Biochemist: The target is an ArsR family transcriptional regulator from Haloarcula.

Its sequence is: MSDQKQVRPQRLSAQLDAVRHADRRQILFALRDTERWQPSASDFDGDRSLVGEPAIPAALYHRHFPKLAEMGLIEWDRETHCVTRGPEYQRLRPLLACLSEYHHE

The starting design, a 72-residue minibinder, is: SFAEIIKTLKSSPQFKEIAEDMQQILEGLDEGKPDEDAKKKLEKKIKELVPEFYDVLKLILQNMFIAYYKNQ

Backbone model:
Amino acid sequence: MSDQKQVRPQRLSAQLDAVRHADRRQILFALRDTERWQPSASDFDGDRSLVGEPAIPAALYHRHFPKLAEMGLIEWDRETHCVTRGPEYQRLRPLLACLSEYHHE
Amino acid sequence: SFAEIIKTLKSSPQFKEIAEDMQQILEGLDEGKPDEDAKKKLEKKIKELVPEFYDVLKLILQNMFIAYYKNQ
Repeated sequence: MSDQKQVRPQRLSAQLDAVRHADRRQILFALRDTERWQPSASDFDGDRSLVGEPAIPAALYHRHFPKLAEMGLIEWDRETHCVTRGPEYQRLRPLLACLSEYHHE
Repeated sequence: SFAEIIKTLKSSPQFKEIAEDMQQILEGLDEGKPDEDAKKKLEKKIKELVPEFYDVLKLILQNMFIAYYKNQ
């Protein structure tokens, strides 16, 4: 019959680990409001060359997307770099709500 | 909701003690009794017991107080 998985302490620790990095939080927050997210160089202003062009950080593709996809939090199309919610995303919503930093002050 | 996250944290032995302290602080906030000393003590306890999760758990705790002050 089907696998039944009980609540595990490892799942909570993994969820907290997923949201520890600010770039991963930004991706996961964006997916609250949009079905599809795709990286744009303008989302990442922190690495500027002498010609002043923004660039998508390599860590996004080789660390953050693979990590979030492995956890089932996102689905990642490697050809288009389009990102959508994965099957585990809904379980993360209560934690994301508690982590909202946005204030009017 | 904060109560939901605290309940989930209480189910984990790693976070149970911290979650119990968070719950006491949340109950005080619900009664209109913000306890900034308890907040500071809990931030220190989080850093001592689960330092790898310090930034995330501190953010949750801080947001509990921000939500209270916005709701006044």

Where does the binder sit?

Structural biologist: On a mostly helical site, formed by target residues between Arg8 and Arg25 and between Leu95 and Tyr102. All the structures and effects here come from computational predictions of the interface, not from measurements.

Biochemist: Each trial mutates the baseline, the best binder so far. What happens with N63M?

Structural biologist: Asn63, in binder helix 4, hydrogen-bonds to the backbone of target Cys98 and Ser100. Methionine is predicted to diminish binding greatly, leaving no reliable pose, probably because it cannot replace the amide's hydrogen bonds.

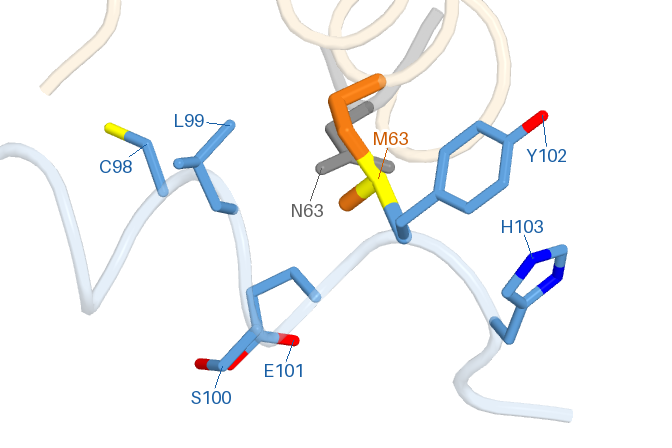
N63M is shown with the old side chain gray, the new one orange and target residues Cys98 through His103 blue. Throughout, dashed lines are the polar contacts of just the one model drawn; the text goes by what most predictions agree on, which may be fewer bonds.

Biochemist: And S12V with N63W?

Structural biologist: Ser12, in a binder loop, rests on target Pro9, while Asn63 makes those backbone bonds. Predicted binding again diminishes sharply, and the binder's placement is uncertain. Losing the amide is a plausible cause, though neither mutation is isolated.

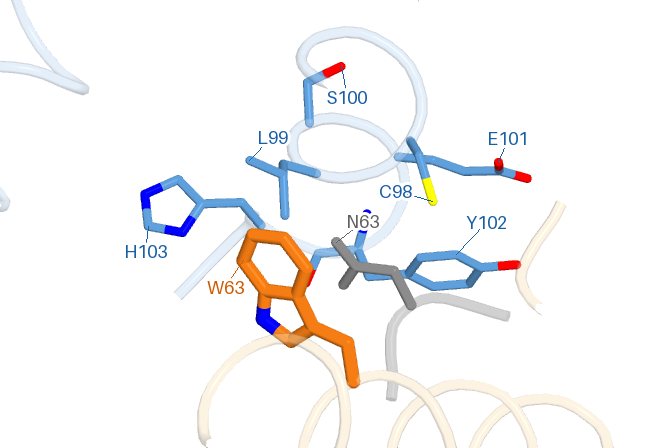
N63W is shown beside target residues Cys98 through His103.

Biochemist: What about L9I?

Structural biologist: Leu9, in binder helix 1, packs against target Leu12. Predicted binding is essentially unchanged, so leucine stays. Isoleucine meets the same residue, suggesting that either hydrophobic shape serves.

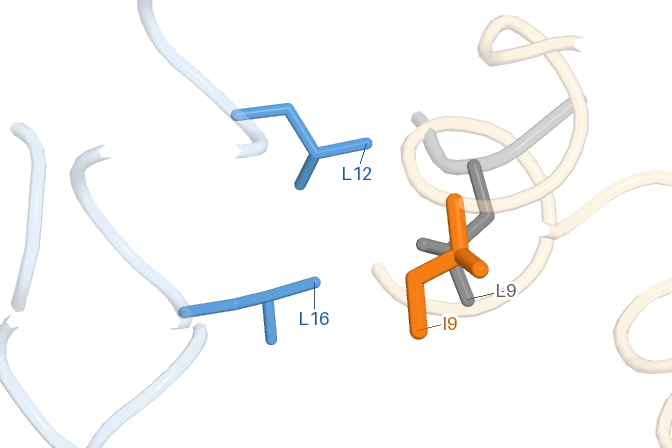
L9I appears with target Leu12 and Leu16.

Biochemist: What does the charge reversal E52K do?

Structural biologist: Glu52, in a binder loop, makes a backbone hydrogen bond with target Arg20. Lysine is predicted to boost binding and joins the baseline. It keeps that bond, packs against Arg20 despite their like charges, and forms a salt bridge with target Asp17. The benefit may come from that bridge or simply from removing a negative charge near Asp17.

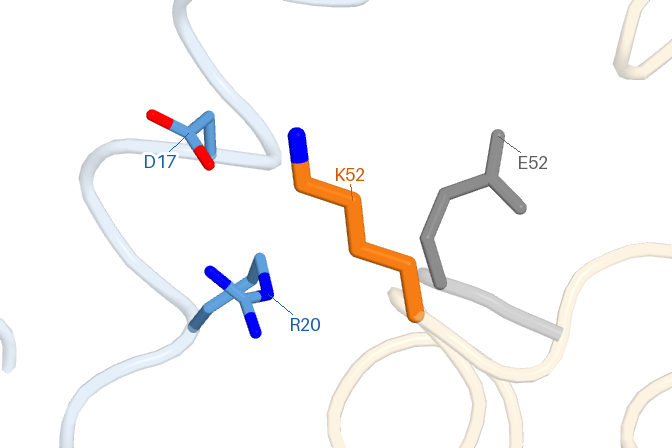
E52K appears with target Asp17 and Arg20.

Biochemist: How about I5L with S12I?

Structural biologist: Ile5, in binder helix 1, touches target Pro94, Leu95 and Cys98, and binder Ser12 touches Pro9. The pair is predicted to boost binding, and both carry forward. Leu5 trades target Pro94 for Leu12, which Ile12 also reaches while keeping Pro9. Covering that leucine may outweigh the contacts lost elsewhere: binder Lys52's salt bridge, Phe53's packing on target Asp17, and Ile60's on target Cys98.

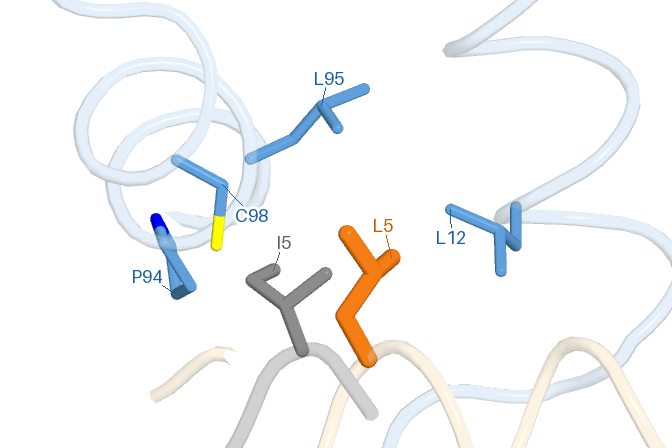
I5L is drawn with target Leu12, Pro94, Leu95 and Cys98.

Biochemist: What comes of S11E with V56P?

Structural biologist: Ser11, in binder helix 1, grazes target Pro9, and Val56, in helix 4, lies against target Leu16 and Leu99. Together the mutations are predicted to boost binding, making a new baseline. Glu11 packs on target Pro9, and Pro56 on Val19 and Arg20. Binder Ile12, Phe53 and Leu59 also pick up target Ser13, Asp17 and Arg25, respectively. Proline is often tolerated near a helix's start and may reseat this one, but the credit cannot be divided.

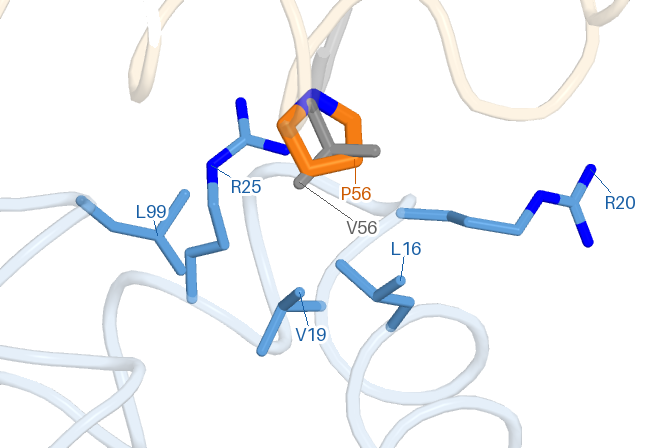
V56P is shown with target Leu16, Val19, Arg20, Arg25 and Leu99.

Biochemist: And K52Q?

Structural biologist: Binder Lys52 now has just its backbone hydrogen bond with target Arg20. Predicted binding holds steady, and lysine remains. Glutamine keeps the bond, suggesting that avoiding a negative charge here matters more than supplying a positive one.

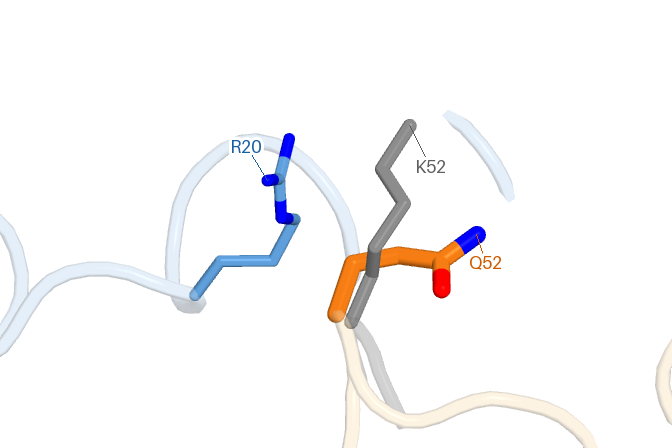
K52Q appears beside target Arg20.

Biochemist: What about L5F with I60V?

Structural biologist: Binder Leu5 touches target Leu12, Leu95 and Cys98. Ile60, in helix 4, touches target Leu99 and, in this baseline, Cys98 again. Predicted binding hardly changes, so neither mutation is kept. Phe5 adds target Leu16, Val60 retains both partners, and binder Ile66 reaches target Glu101, but Asn63 loses its bond to target Ser100. Gains and losses may cancel.

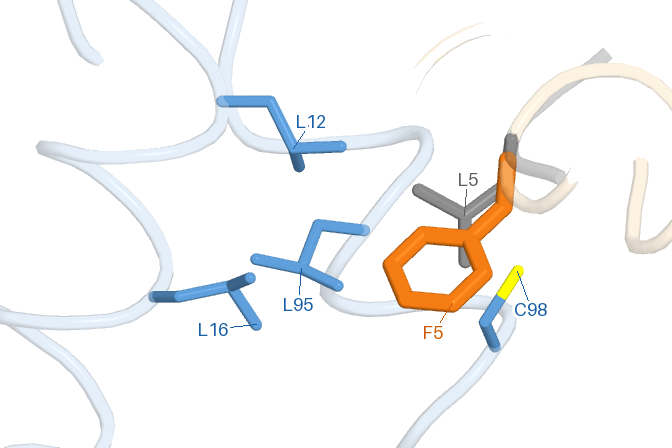
L5F is drawn with target Leu12, Leu16, Leu95 and Cys98.

Biochemist: How does the trial with F2M and K70Q fare?

Structural biologist: Phe2, in binder helix 1, leans on target Cys98, and Lys70, in helix 4, on target Tyr102. Binding is predicted to stay about level, and the baseline stands. Met2 still meets Cys98, whereas Gln70 only brushes target His103. These outlying positions seem fairly tolerant.

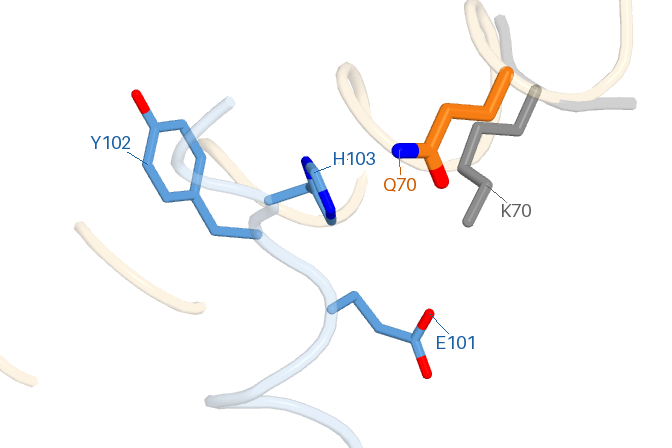
K70Q appears with target Glu101, Tyr102 and His103.

Biochemist: And P56W with L57E?

Structural biologist: Binder Pro56 sits against target Val19 and Arg20, while its neighbour Leu57 scarcely reaches target Leu16. This pair is predicted to diminish binding severely. No dependable pose emerges, so contacts cannot explain it. Tryptophan may be too bulky, or glutamate may put a charge in hydrophobic surroundings.

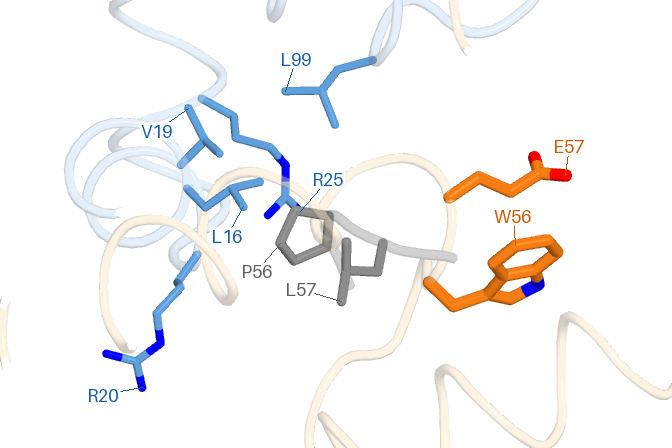
P56W and L57E are laid onto the earlier design's pose, with target Leu16, Val19, Arg20, Arg25 and Leu99.

Biochemist: What happens with K52E and I60S?

Structural biologist: Binder Lys52 has its backbone bond with target Arg20, and Ile60 covers target Cys98 and Leu99. Predicted binding diminishes steeply, with no trustworthy placement. Glutamate restores the charge disfavored earlier, and small, polar serine probably leaves the hydrophobic patch uncovered. Both could contribute.

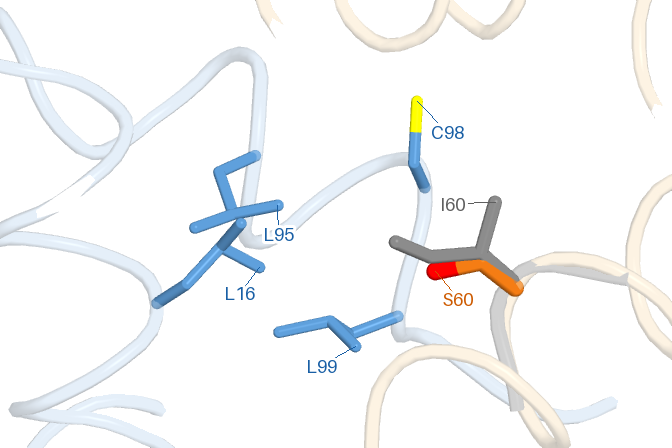
I60S is laid onto the earlier design's pose, with target Leu16, Leu95, Cys98 and Leu99.

Biochemist: How about F15M with L59P?

Structural biologist: Phe15, in binder helix 2, contacts target Leu16, and Leu59, in helix 4, contacts target Arg25 and Leu99. The mutations are predicted to diminish binding and are dropped. Met15 only grazes Leu16, and Pro59 skims target Cys98 and Leu99, although binder Pro56 gains Leu16. Thinner packing is a likely cause, and a proline farther into the helix may distort it.

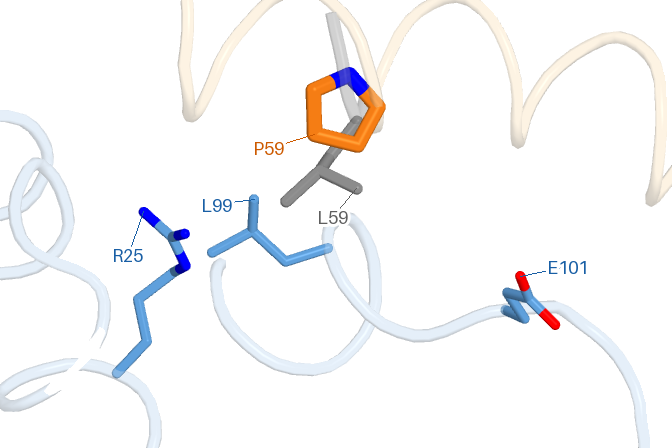
L59P is shown with target Arg25, Leu99 and Glu101.

Biochemist: What do K52Y and D55Q do?

Structural biologist: Binder Lys52 makes its backbone bond, and Asp55, in helix 4, lightly touches target Arg20 and Arg25. Predicted binding is much the same, so the baseline holds. Tyr52 keeps the bond and adds hydrogen bonds and packing with target Asp17 and Arg20, while Gln55 stays marginal. Binder Ile12 loses target Ser13 and Ile60 loses target Cys98, perhaps offsetting those additions.

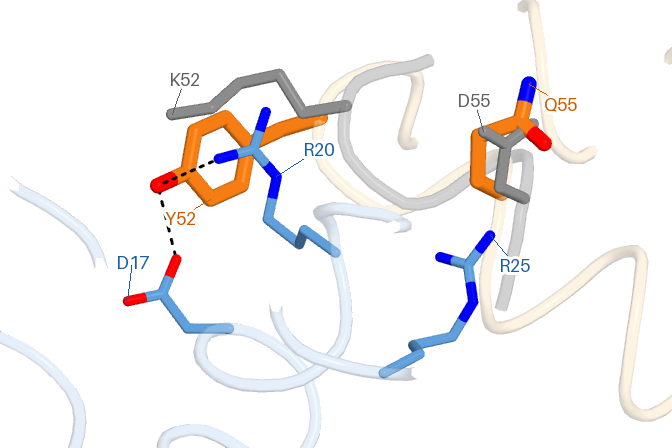
K52Y and D55Q appear with target Asp17, Arg20 and Arg25.

Biochemist: And F53Y with N63I?

Structural biologist: Phe53, in a binder loop, lies across target Leu16, Asp17 and Arg20. Asn63 now bonds to the backbone of target Cys98, Leu99 and Ser100. Binding is predicted to diminish greatly. Tyr53 shifts to target Ser13 and Leu16, and Ile63 packs on target Leu99, Glu101 and Tyr102. Binder Pro56 trades target Val19 for Leu16, Ala67 gains target Glu101, and Ile12 and Ile60 lose some packing. As with the other Asn63 replacements, missing hydrogen bonds are suspect, though tyrosine may share the blame.

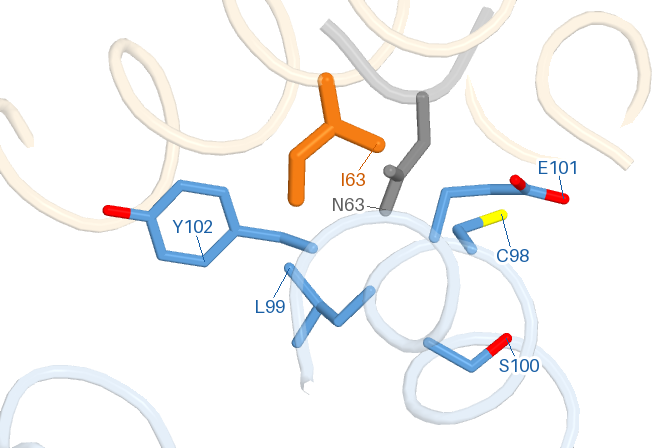
N63I is drawn with target residues Cys98 through Tyr102.

Biochemist: What about F53D with L59F?

Structural biologist: Binder Phe53 covers target Leu16, Asp17 and Arg20, and Leu59 meets target Arg25 and Leu99. The pair is predicted to diminish binding drastically, and no clear pose results. Aspartate removes an aromatic surface and may repel Asp17, while phenylalanine might crowd its neighbours.

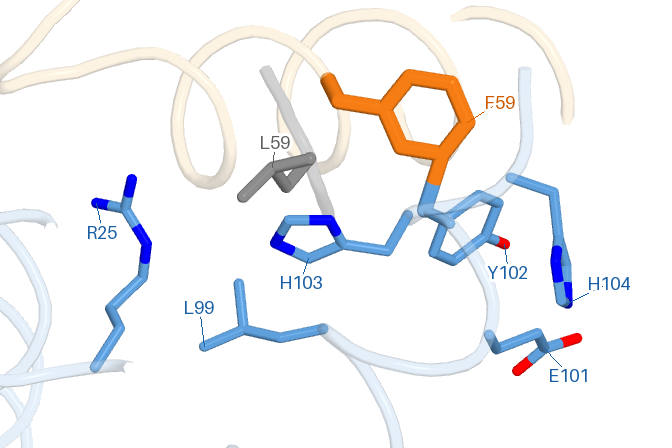
L59F appears with target Arg25, Leu99 and Glu101 through His104.

Biochemist: And I60W?

Structural biologist: Binder Ile60 fits against target Cys98 and Leu99. Tryptophan is predicted to diminish binding by a wide margin. It contacts target Leu95 and Cys98 instead, binder Leu59 also loses Leu99, and binder Leu5 slips from target Leu12 to Pro94. The large ring probably displaces the surrounding packing.

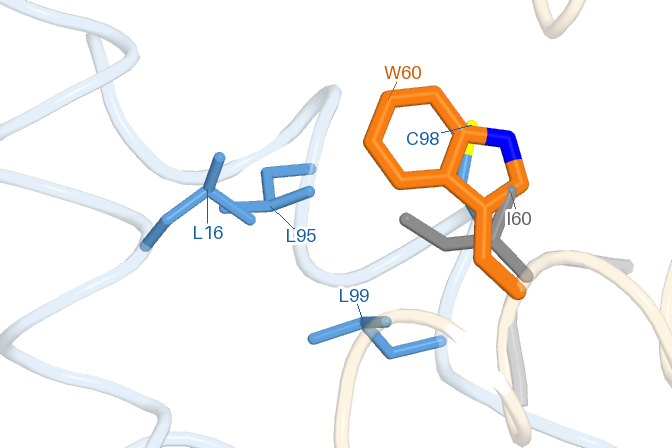
I60W is shown with target Leu16, Leu95, Cys98 and Leu99.

Biochemist: Which design ranks highest overall?

Structural biologist: The one carrying I5L, S11E, S12I, E52K and V56P, which together are predicted to boost binding greatly over the start, with a confidently modelled interface.

Its sequence is: SFAELIKTLKEIPQFKEIAEDMQQILEGLDEGKPDEDAKKKLEKKIKELVPKFYDPLKLILQNMFIAYYKNQ

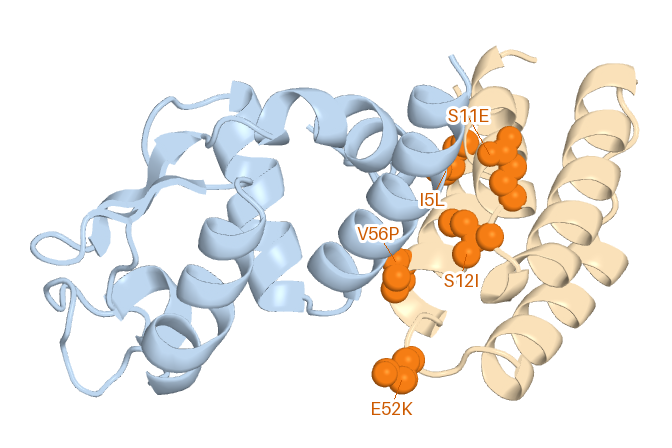
The whole final complex shows the target pale blue, the binder pale orange and side chains that differ from the start as orange spheres.

Biochemist: So what does this target want from a binder?

Structural biologist: The predictions favor hydrophobic cover of target Leu12, Leu16, Leu95, Cys98 and Leu99. The binder supplies it with aliphatic side chains at 5, 9, 12, 59 and 60 and phenylalanines at 15 and 53. They also favor Asn63, whose amide bonds to the target backbone, and compact Pro56 against target Val19 and Arg20, though its benefit appears only alongside Glu11. Binder position 52 accepts lysine, glutamine or tyrosine, and positions 2, 55 and 70 seem flexible.

The clearest things to avoid are a hydrophobic replacement at 63, a bulky ring at 60 and glutamate at 52. Paired mutations also caution, less directly, against serine at 60, tryptophan at 56, acids at 53 or 57, and proline at 59.